# Thioredoxin and a nanobody: what each substitution does at the interface

The target is thioredoxin from Aeropyrum; the sequence may be one domain of it.

Target: MSLSYVKEGLAVLEDGRLIYITPEEFRQLLQGDAILAVYSKTCPHCHRDWPQLIQASKEVDVPIVMFIWGSLIGERELSAARLEMNKAGVEGTPTLVFYKEGRIVDKLVGATPWSLKVEKAREIYGGEGHHHHHH

Starting nanobody, numbered straight along the chain: QVQLVESGGGLVQAGGSLRLSCAASGFTFRNNFMYWYRQAPGKEREWVAAIFGGKGYIRYADSVKGRFTISRDNAKNTVYLQMNSLKPEDTAVYYCNVGMQDEDGNIIHYWGQGTQVTVSA

This is the structural model for those sequences.
């Protein structure tokens, strides 16, 4: 499904499907291992990147927790997402923020191939868990 | 018709263990969000544990981490809460909650009736 037809809000992206969630569920998911994905409906790079994110969602084992931003976004959703974006220093879209045990450990800024998204997730969340990766 | 039936509550001494069950009917576990909440007398209902989505991502409230374990058995349509090292502060009515995805991708939540857990000093 094209990003043009995707509803704005907070969601989990699981195997190419969106499951919309509350601000509380959003915060709960980010308290562990998770990838925050910040996308905007008005951003051309986000539209180009969308198929790459969908493909990556089929390969990663941690939740991809979405903030899908647009002009109709609710205040509670925006407030919850802005708190996390400020903590991570997110200044543009699309951006992936990698959480490990609730701590921000890395970012991928901009449109990137699905293989790079998956490779970074595997480096951070792989079985040994002691690989240091700095942005 | 979605139905949730909690069981396994009771009276136990501090340090003891209980296993709560929530038997679900009227749907098959798939991309469901499943929760345990609790409500102590005079307090607001609070989240305890969750198992999210089809892949089963697990999260706990800080007050129960390391003592409580959530799990599910899709063949039995049942979610469990194993409660170890129980404290008097864990005394509450425990509620099962299931979130079901509608056709727009939103989560609609259903509640069970609750099961009482009492932990004596």
């Amino acid at each position: 499904m094209s990003l043009s037809y995707v509803k704005e809000g907070l969601a989990v992206l699981e195997d190419g499907r969106l499951i919309y969630i509350t601000p509380e569920e959003f915060r709960q998911l980010l308290q562990g291992d998770a990838i925050l994905a910040v996308y905007s409906k008005t951003c051309p790079h986000c539209h180009r990147d969308w198929p790459q994110l969908i493909q990556a969602s089929k390969e990663v084992d941690v939740p991809i927790v979405m903030f899908i931003w647009g002009s109709l976004i609710g205040e509670r959703e925006l407030s919850a997402a802005r708190l996390e974006m400020n903590k991570a220093g997110v200044e543009g879209t699309p951006t992936l923020v990698f959480y490990k045990e609730g701590r921000i450990v890395d970012k991928l800024v901009g449109a990137t191939p699905w293989s790079l998204k998956v490779e970074k997730a595997r480096e951070i969340y792989g079985g040994e868990g002691h690989h240091h990766h700095h942005h | 018709q979605v139905q949730l039936v909690e069981s396994g509550g009771g009276l136990v001494q501090a340090g003891g263990s209980l296993r709560l069950s929530c038997a679900a009917s009227g749907f098959t576990f798939r991309n469901n969000f499943m929760y345990w909440y609790r409500q102590a007398p005079g307090k607001e209902r609070e989240w305890v544990a969750a198992i999210f989505g089809g892949k089963g991502y697990i999260r706990y409230a800080d007050s129960v981490k390391g003592r409580f374990t959530i799990s599910r058995d899709n063949a039995k349509n049942t979610v469990y809460l194993q409660m170890n090292s129980l404290k008097p502060e864990d005394t509450a009515v425990y509620y099962c909650n299931v979130g079901m995805q509608d056709e727009d991708g939103n989560i609609i939540h259903y509640w069970g009736q609750g099961t009482q857990v009492t932990v004596s000093a």

All structures and binding changes here are computed, by a model that scores predicted interfaces, and none is measured.

## CDR1 and CDR2 against the E25–L29 helix

After F52I+D104I, the predicted affinity for the target is lower than that of the reference, here the starting design. In the reference, the binder's F52 (CDR2) lies against target E25, Q28 and L29, while D104 (CDR3) makes only marginal contact with target K7. The model can't place either new side chain reliably. Isoleucine lacks the flat aromatic ring of phenylalanine, which may matter on this helix, but the pair doesn't separate the two effects. The reference stays as it was.

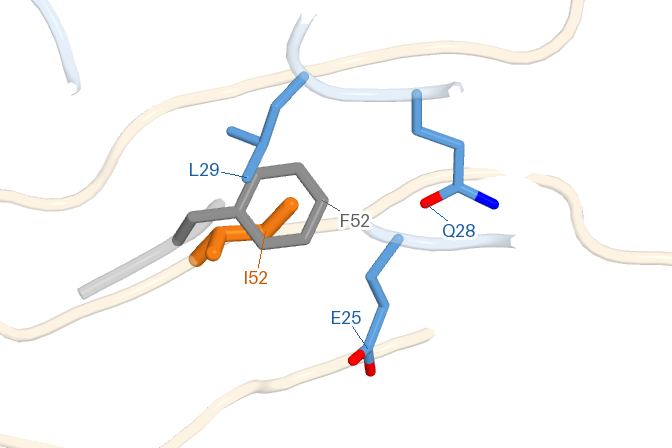
Close-up of F52I with target residues E25, Q28 and L29 in blue, the old side chain in gray and the new one in orange. In every panel, a dashed line is a polar contact in that particular model; some don't hold up in repeat predictions, and the text doesn't count them.

The interface with the target after F33W is plausibly less stable, by prediction. F33, in CDR1, sits against target I19, I21 and E25. The position of W33 is too uncertain to read contacts from. Tryptophan is bulkier than phenylalanine, so a poor fit is a reasonable guess. F33 stays.

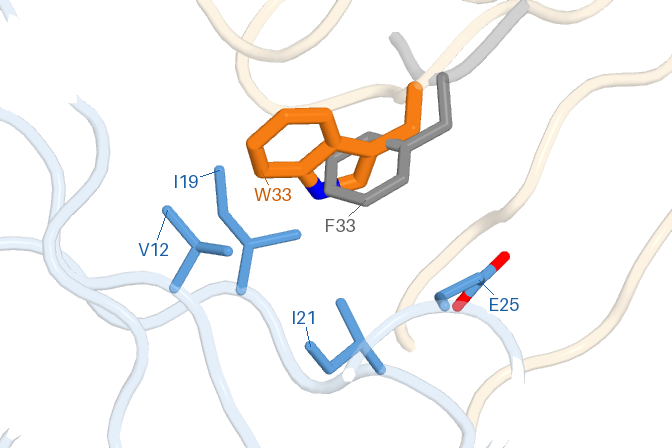
Close-up of F33W with target residues V12, I19, I21 and E25.

In this binder, F52Y+R59K is predicted to reduce binding, and by a large margin. F52 has the helix contacts described above. R59, also in CDR2, uses its side chain to hydrogen-bond to the backbone of target Q28, L29 and D33, and it also packs against Q28, L29 and G32. Neither replacement has a dependable modelled position. Lysine keeps the positive charge but can form fewer hydrogen bonds than arginine, which may be part of the cost. The reference is unchanged.

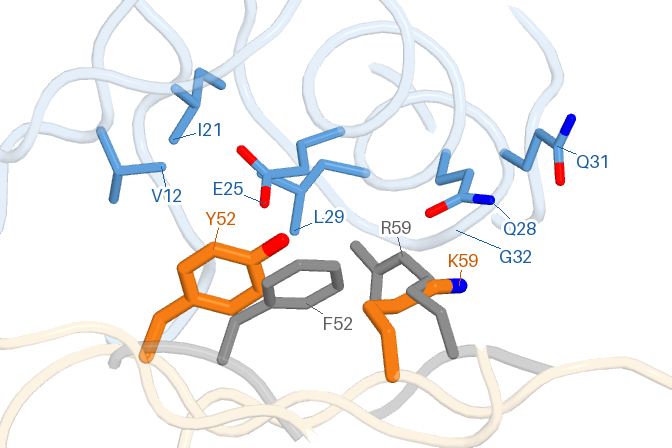
Close-up of R59K and F52Y with target residues V12, I21, E25, Q28, L29, Q31 and G32.

## CDR3 beside Y20 and E25

Consider G99R, which is predicted to improve binding strongly. G99, in CDR3, has no steady contact with the target. In its place, the R99 side chain hydrogen-bonds to the backbone of target Y20 and forms a salt bridge with target E25. The gain probably comes from putting a positive charge next to an acidic residue where there was no side chain before. G99R is carried forward, and the reference now has R99.

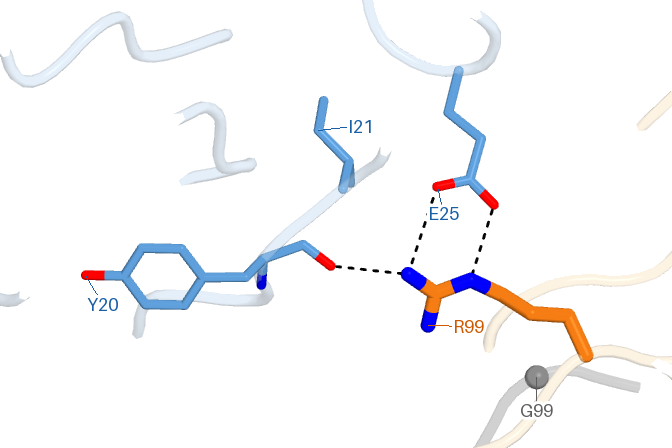
Close-up of G99R with target residues Y20, I21 and E25.

## CDR2 from the helix to the V62–P63 loop

Applied to the new reference, Y57S+R59H strongly disfavors binding in the prediction. Y57 covers target V62 and P63, and R59 has its hydrogen bonds to the target backbone. Neither S57 nor H59 is modelled clearly enough to say what it touches. Serine has far less surface to offer a nonpolar patch than tyrosine, which could explain part of the drop. Both original residues stay.

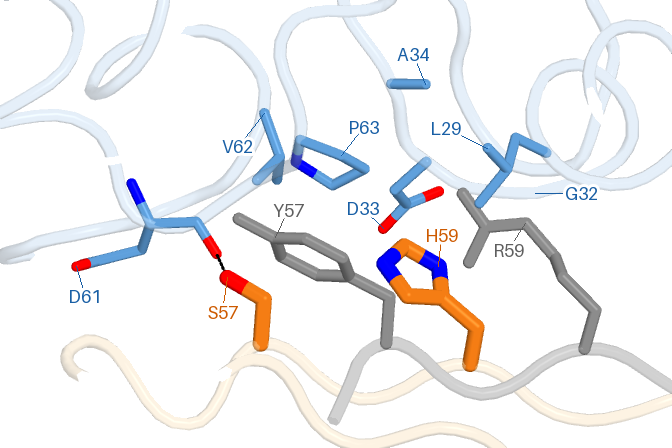
Close-up of R59H and Y57S with target residues L29, G32, D33, A34, D61, V62 and P63.

After F33Y+K55H, the predicted affinity for the target is lower. Y33 keeps the same target neighbors as F33: I19, I21 and E25. K55 has more to lose. It packs on target E14, forms a salt bridge with target D15, and its side chain reaches the backbone of target V60. H55 still hydrogen-bonds to E14 and D15 and packs on both, but the V60 bond and the salt bridge are gone. Histidine is mostly uncharged at neutral pH, so weaker pairing with the acidic residues is a plausible cause. Neither substitution is kept.

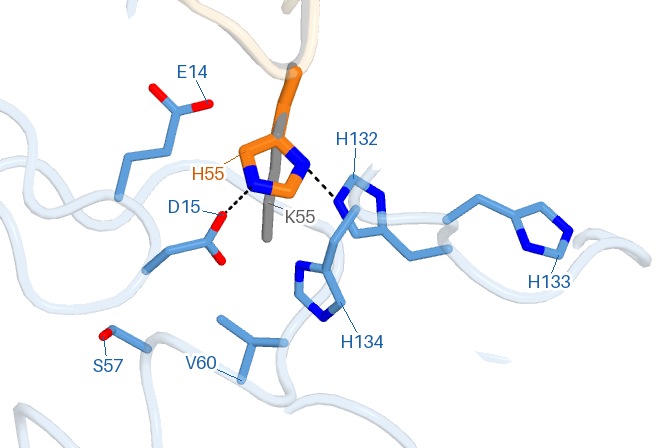
Close-up of K55H with target residues E14, D15, S57, V60, H132, H133 and H134.

The interface with the target after Y57W+I58T is plausibly more stable, a plain predicted gain. Where Y57 touches target V62 and P63, W57 touches those two plus D61 and H134, the latter in the histidine run at the target's C-terminus. Position 58 has no steady target contact before or after. K55 loses its hydrogen bond to the V60 backbone along the way. The larger aromatic surface of tryptophan probably helps, though T58 can't be ruled out as a contributor. Both substitutions join the reference.

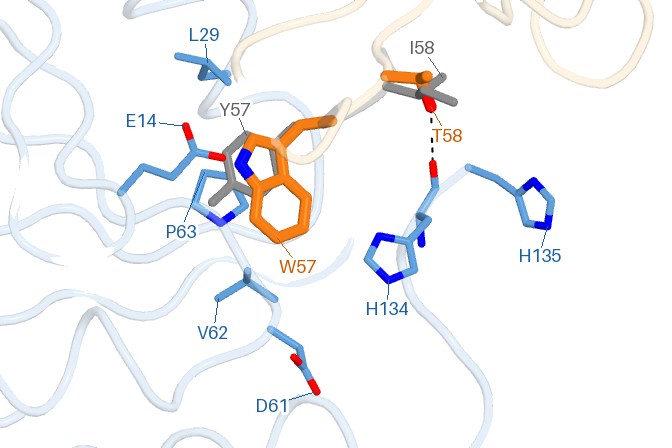
Close-up of Y57W and I58T with target residues E14, L29, D61, V62, P63, H134 and H135.

In this binder, F33Y+G54D is predicted to reduce binding. Y33 again keeps the contacts of F33. At position 54 in CDR2, the binder's backbone hydrogen-bonds to target E14, and it still does with D54. The new side chain, however, puts a negative charge close to E14, and that repulsion is a likely penalty. Binder R30 also ends up near target R17, another pair of like charges. The reference keeps F33 and G54.

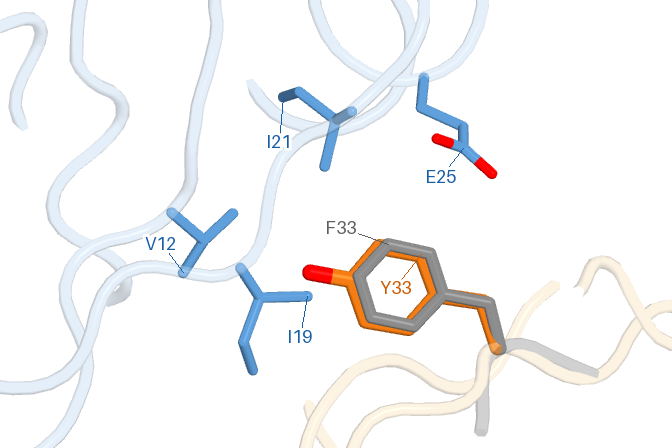
Close-up of F33Y with target residues V12, I19, I21 and E25.

## Around E25, the CDR2 loop and E14

Consider Y35V, which is predicted to worsen binding. Y35, in CDR1, hydrogen-bonds to target E25 and packs on it; V35 has no steady target contact. Nearby, R59 loses its hydrogen bond to the Q28 backbone and its packing on Q28, and F52 moves from E25 to P63. R99 picks up packing on I21 and E25, apparently not enough to compensate. Valine has no polar group in its side chain to replace the lost hydrogen bond. Y35 stays.

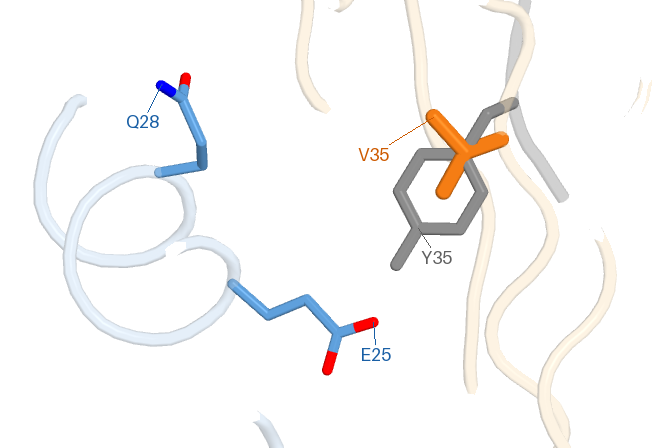
Close-up of Y35V with target residues E25 and Q28.

Applied to the reference, F33L+R99K strongly disfavors binding in the prediction. K99 keeps both the hydrogen bond to the Y20 backbone and the salt bridge with E25. L33 keeps I19 but loses I21 and E25, and F52 also lets go of E25. K55 regains its bond to the V60 backbone. The smaller, non-aromatic leucine may leave this patch poorly covered, but the pair doesn't show how much of the loss belongs to lysine. Neither is kept.

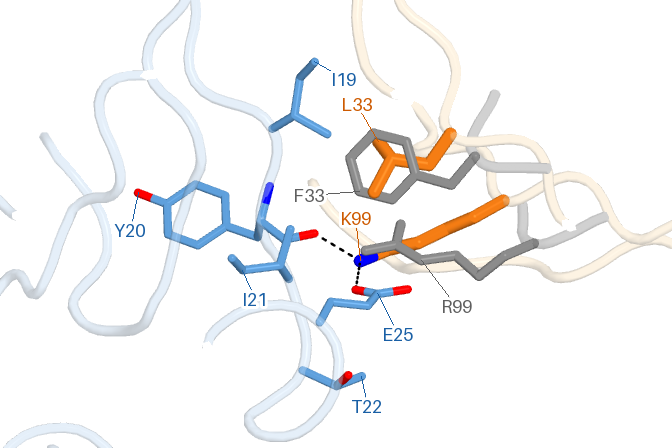
Close-up of R99K and F33L with target residues I19, Y20, I21, T22 and E25.

After W57I+T58L, the predicted affinity for the target is lower. W57 spans target D61, V62, P63 and H134; I57 holds only P63. L58, like T58, has no steady contact. K55 recovers its bond to the V60 backbone and R99 packs on E25, yet the prediction still falls. Isoleucine has less surface to spread over this loop, which fits the lost contacts. W57 and T58 remain.

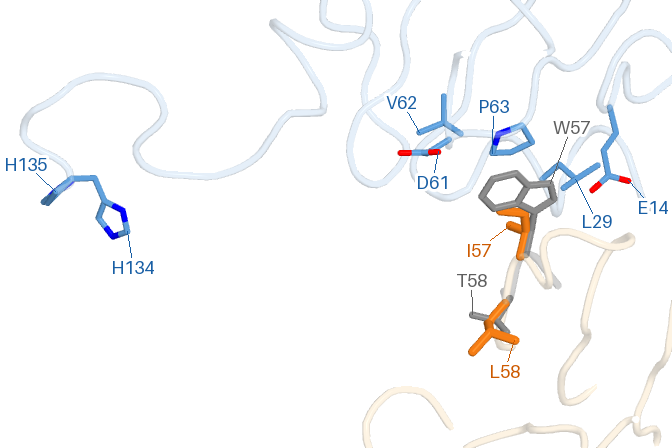
Close-up of W57I and T58L with target residues E14, L29, D61, V62, P63, H134 and H135.

The interface with the target after G54L is plausibly as stable as before, according to the model. The backbone hydrogen bond from position 54 to target E14 survives, and the leucine side chain adds no recorded contact. That bond doesn't depend on the side chain, and leucine brings no charge near E14, so a neutral result makes sense. The reference keeps G54.

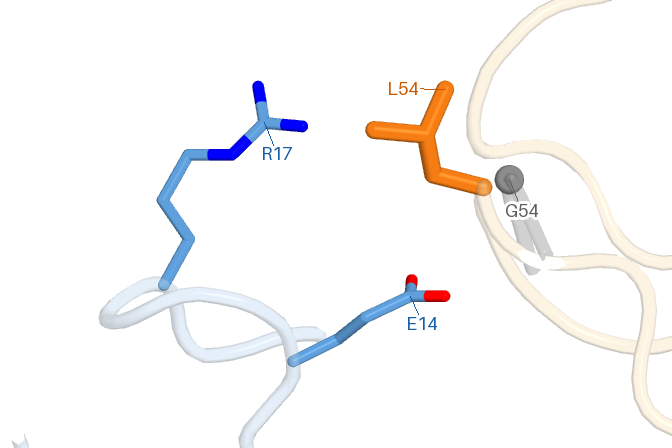
Close-up of G54L with target residues E14 and R17.

## CDR3 along the Y20–T22 strand

In this binder, Q101W+I107P is predicted to boost binding, a plain gain. Q101 only grazes target Y20, and I107 only grazes target T22. W101 packs across Y20, I21 and T22, P107 settles against T22, and R99 also gains packing on T22. A broad aromatic side chain suits a strand with exposed nonpolar surface, though the two changes aren't tested apart. Both are carried forward.

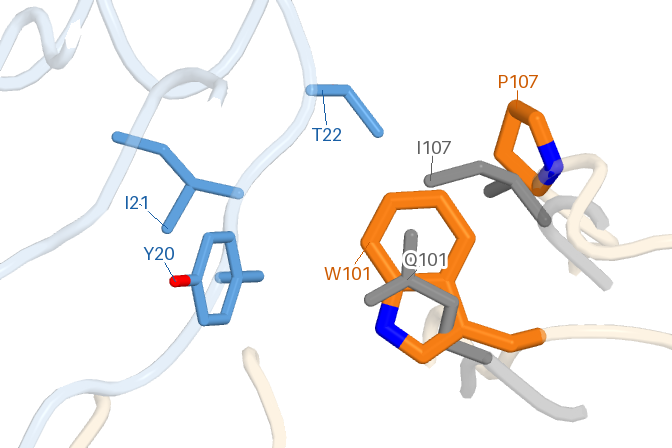
Close-up of Q101W and I107P with target residues Y20, I21 and T22, the old binder laid onto the new pose.

## CDR1 and CDR2 beside the new CDR3

Consider F52W+K55N, which is predicted to worsen binding by a large margin. In the current reference, F52 packs on target L29, while K55 packs on E14 and pairs with D15. Neither new side chain has a trustworthy position. Asparagine has no charge, so it can't replace the salt bridge with D15; what W52 contributes is unclear. F52 and K55 stay.

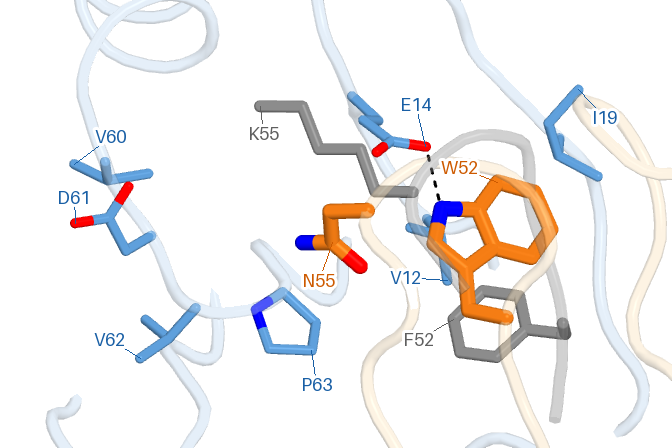
Close-up of F52W and K55N with target residues V12, E14, I19, V60, D61, V62 and P63.

Applied to the reference, F33G+R59K strongly disfavors binding in the prediction. F33 now packs on target E25, and G33 has only a faint contact with I19. K59 keeps its bond to the Q28 backbone and its packing on Q28, but loses L29, G32 and D33. P107 loses T22 as well, while R30 gains R17 and F52 gains I21. Glycine has no side chain to fill the space, and lysine again covers less than arginine. The reference is unchanged.

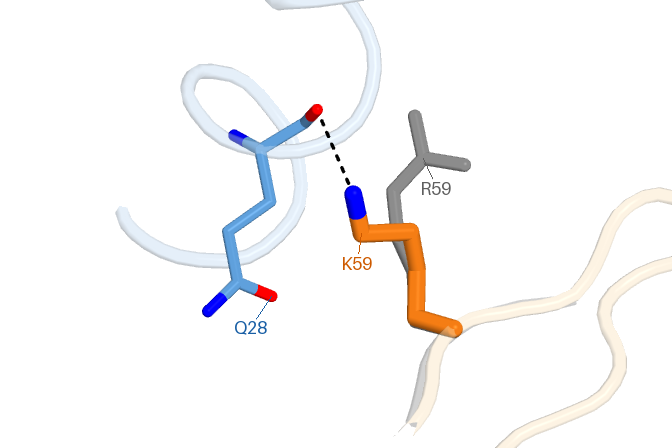
Close-up of R59K with target residue Q28, the old binder laid onto the new pose.

After F33R+Y35W, the predicted affinity for the target is much lower. The whole binder shifts, and neither R33 nor W35 makes steady contact with the target, so the E25 contacts of both F33 and Y35 are gone. Swapping a nonpolar ring for a charged chain at 33 is a plausible source of trouble, but the pair can't assign blame. Neither is kept.

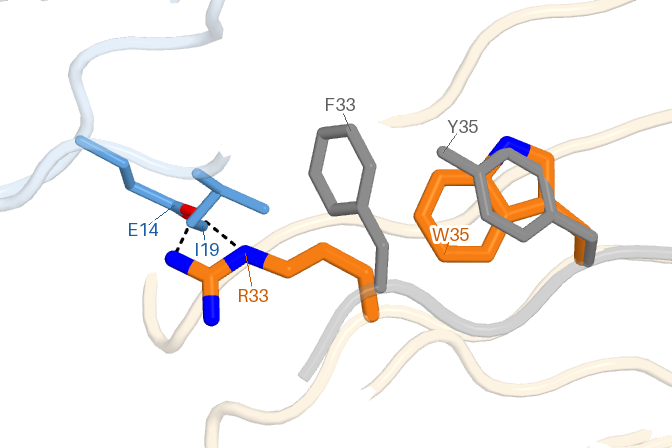
Close-up of F33R and Y35W with target residues E14 and I19, the old binder laid onto the new pose.

The interface with the target after F33W is plausibly much less stable, by prediction. This is the same substitution as before, now beside the altered CDR3. The binder shifts, and W33 leaves E25 to pack on target P63 and hydrogen-bond to the backbone of target D33. Y35 loses its hydrogen bond to E25, and R59 its packing on Q28. The extra bulk of tryptophan again looks like the likeliest problem. F33 stays.

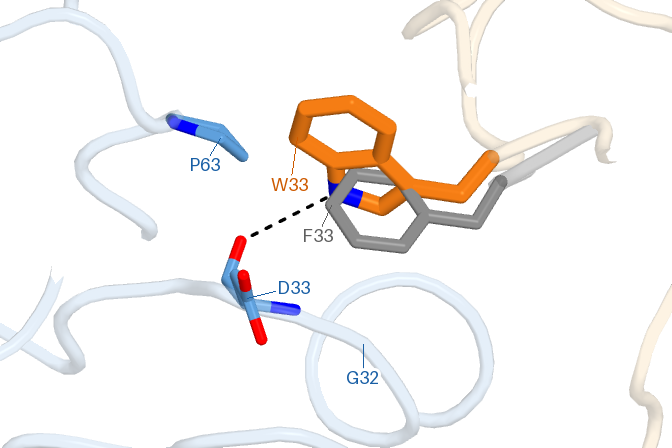
Close-up of F33W with target residues G32, D33 and P63, the old binder laid onto the new pose.

The best design overall is therefore the starting nanobody with G99R+Y57W+I58T+Q101W+I107P, predicted to bind far better than the start.

Final design: QVQLVESGGGLVQAGGSLRLSCAASGFTFRNNFMYWYRQAPGKEREWVAAIFGGKGWTRYADSVKGRFTISRDNAKNTVYLQMNSLKPEDTAVYYCNVRMWDEDGNPIHYWGQGTQVTVSA

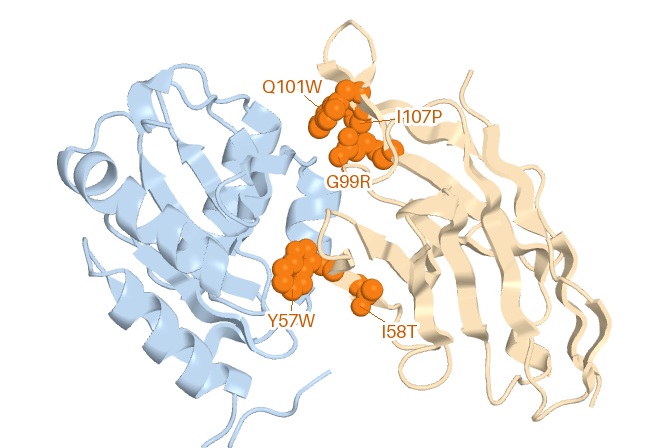
The whole final complex, with the target in pale blue, the binder in pale orange, and the side chains that differ from the start as orange spheres.

## What this target wants from a binder

The predictions favor a positive side chain in CDR3 at 99, facing target E25. Arginine there is the clearest single gain; lysine keeps the same contacts but is only tested alongside F33L. Next to it, a broad aromatic at 101 over Y20, I21 and T22 looks favorable, with proline at 107 as a possible helper.

In CDR1, they favor keeping phenylalanine at 33 and tyrosine at 35. Tryptophan at 33 fares badly on its own in two backgrounds. Tyrosine, leucine, glycine and arginine at 33 appear only in losing pairs, so their individual costs are uncertain. Valine at 35 loses the E25 hydrogen bond and is predicted to be worse by itself.

In CDR2, arginine at 59 is best left to hold the backbone of Q28, L29 and D33, and lysine at 55 to face E14 and D15. Phenylalanine at 52 also seems worth keeping. Every replacement at these three positions accompanies a loss, though always with a second change. Position 57 favors a large aromatic over V62 and P63, tryptophan above tyrosine, with the small doubt that position 58 changed too. Position 54 tolerates leucine, since its backbone makes the contact.

What to avoid is negative charge near E14, small side chains where an aromatic covers the surface, and extra bulk at position 33.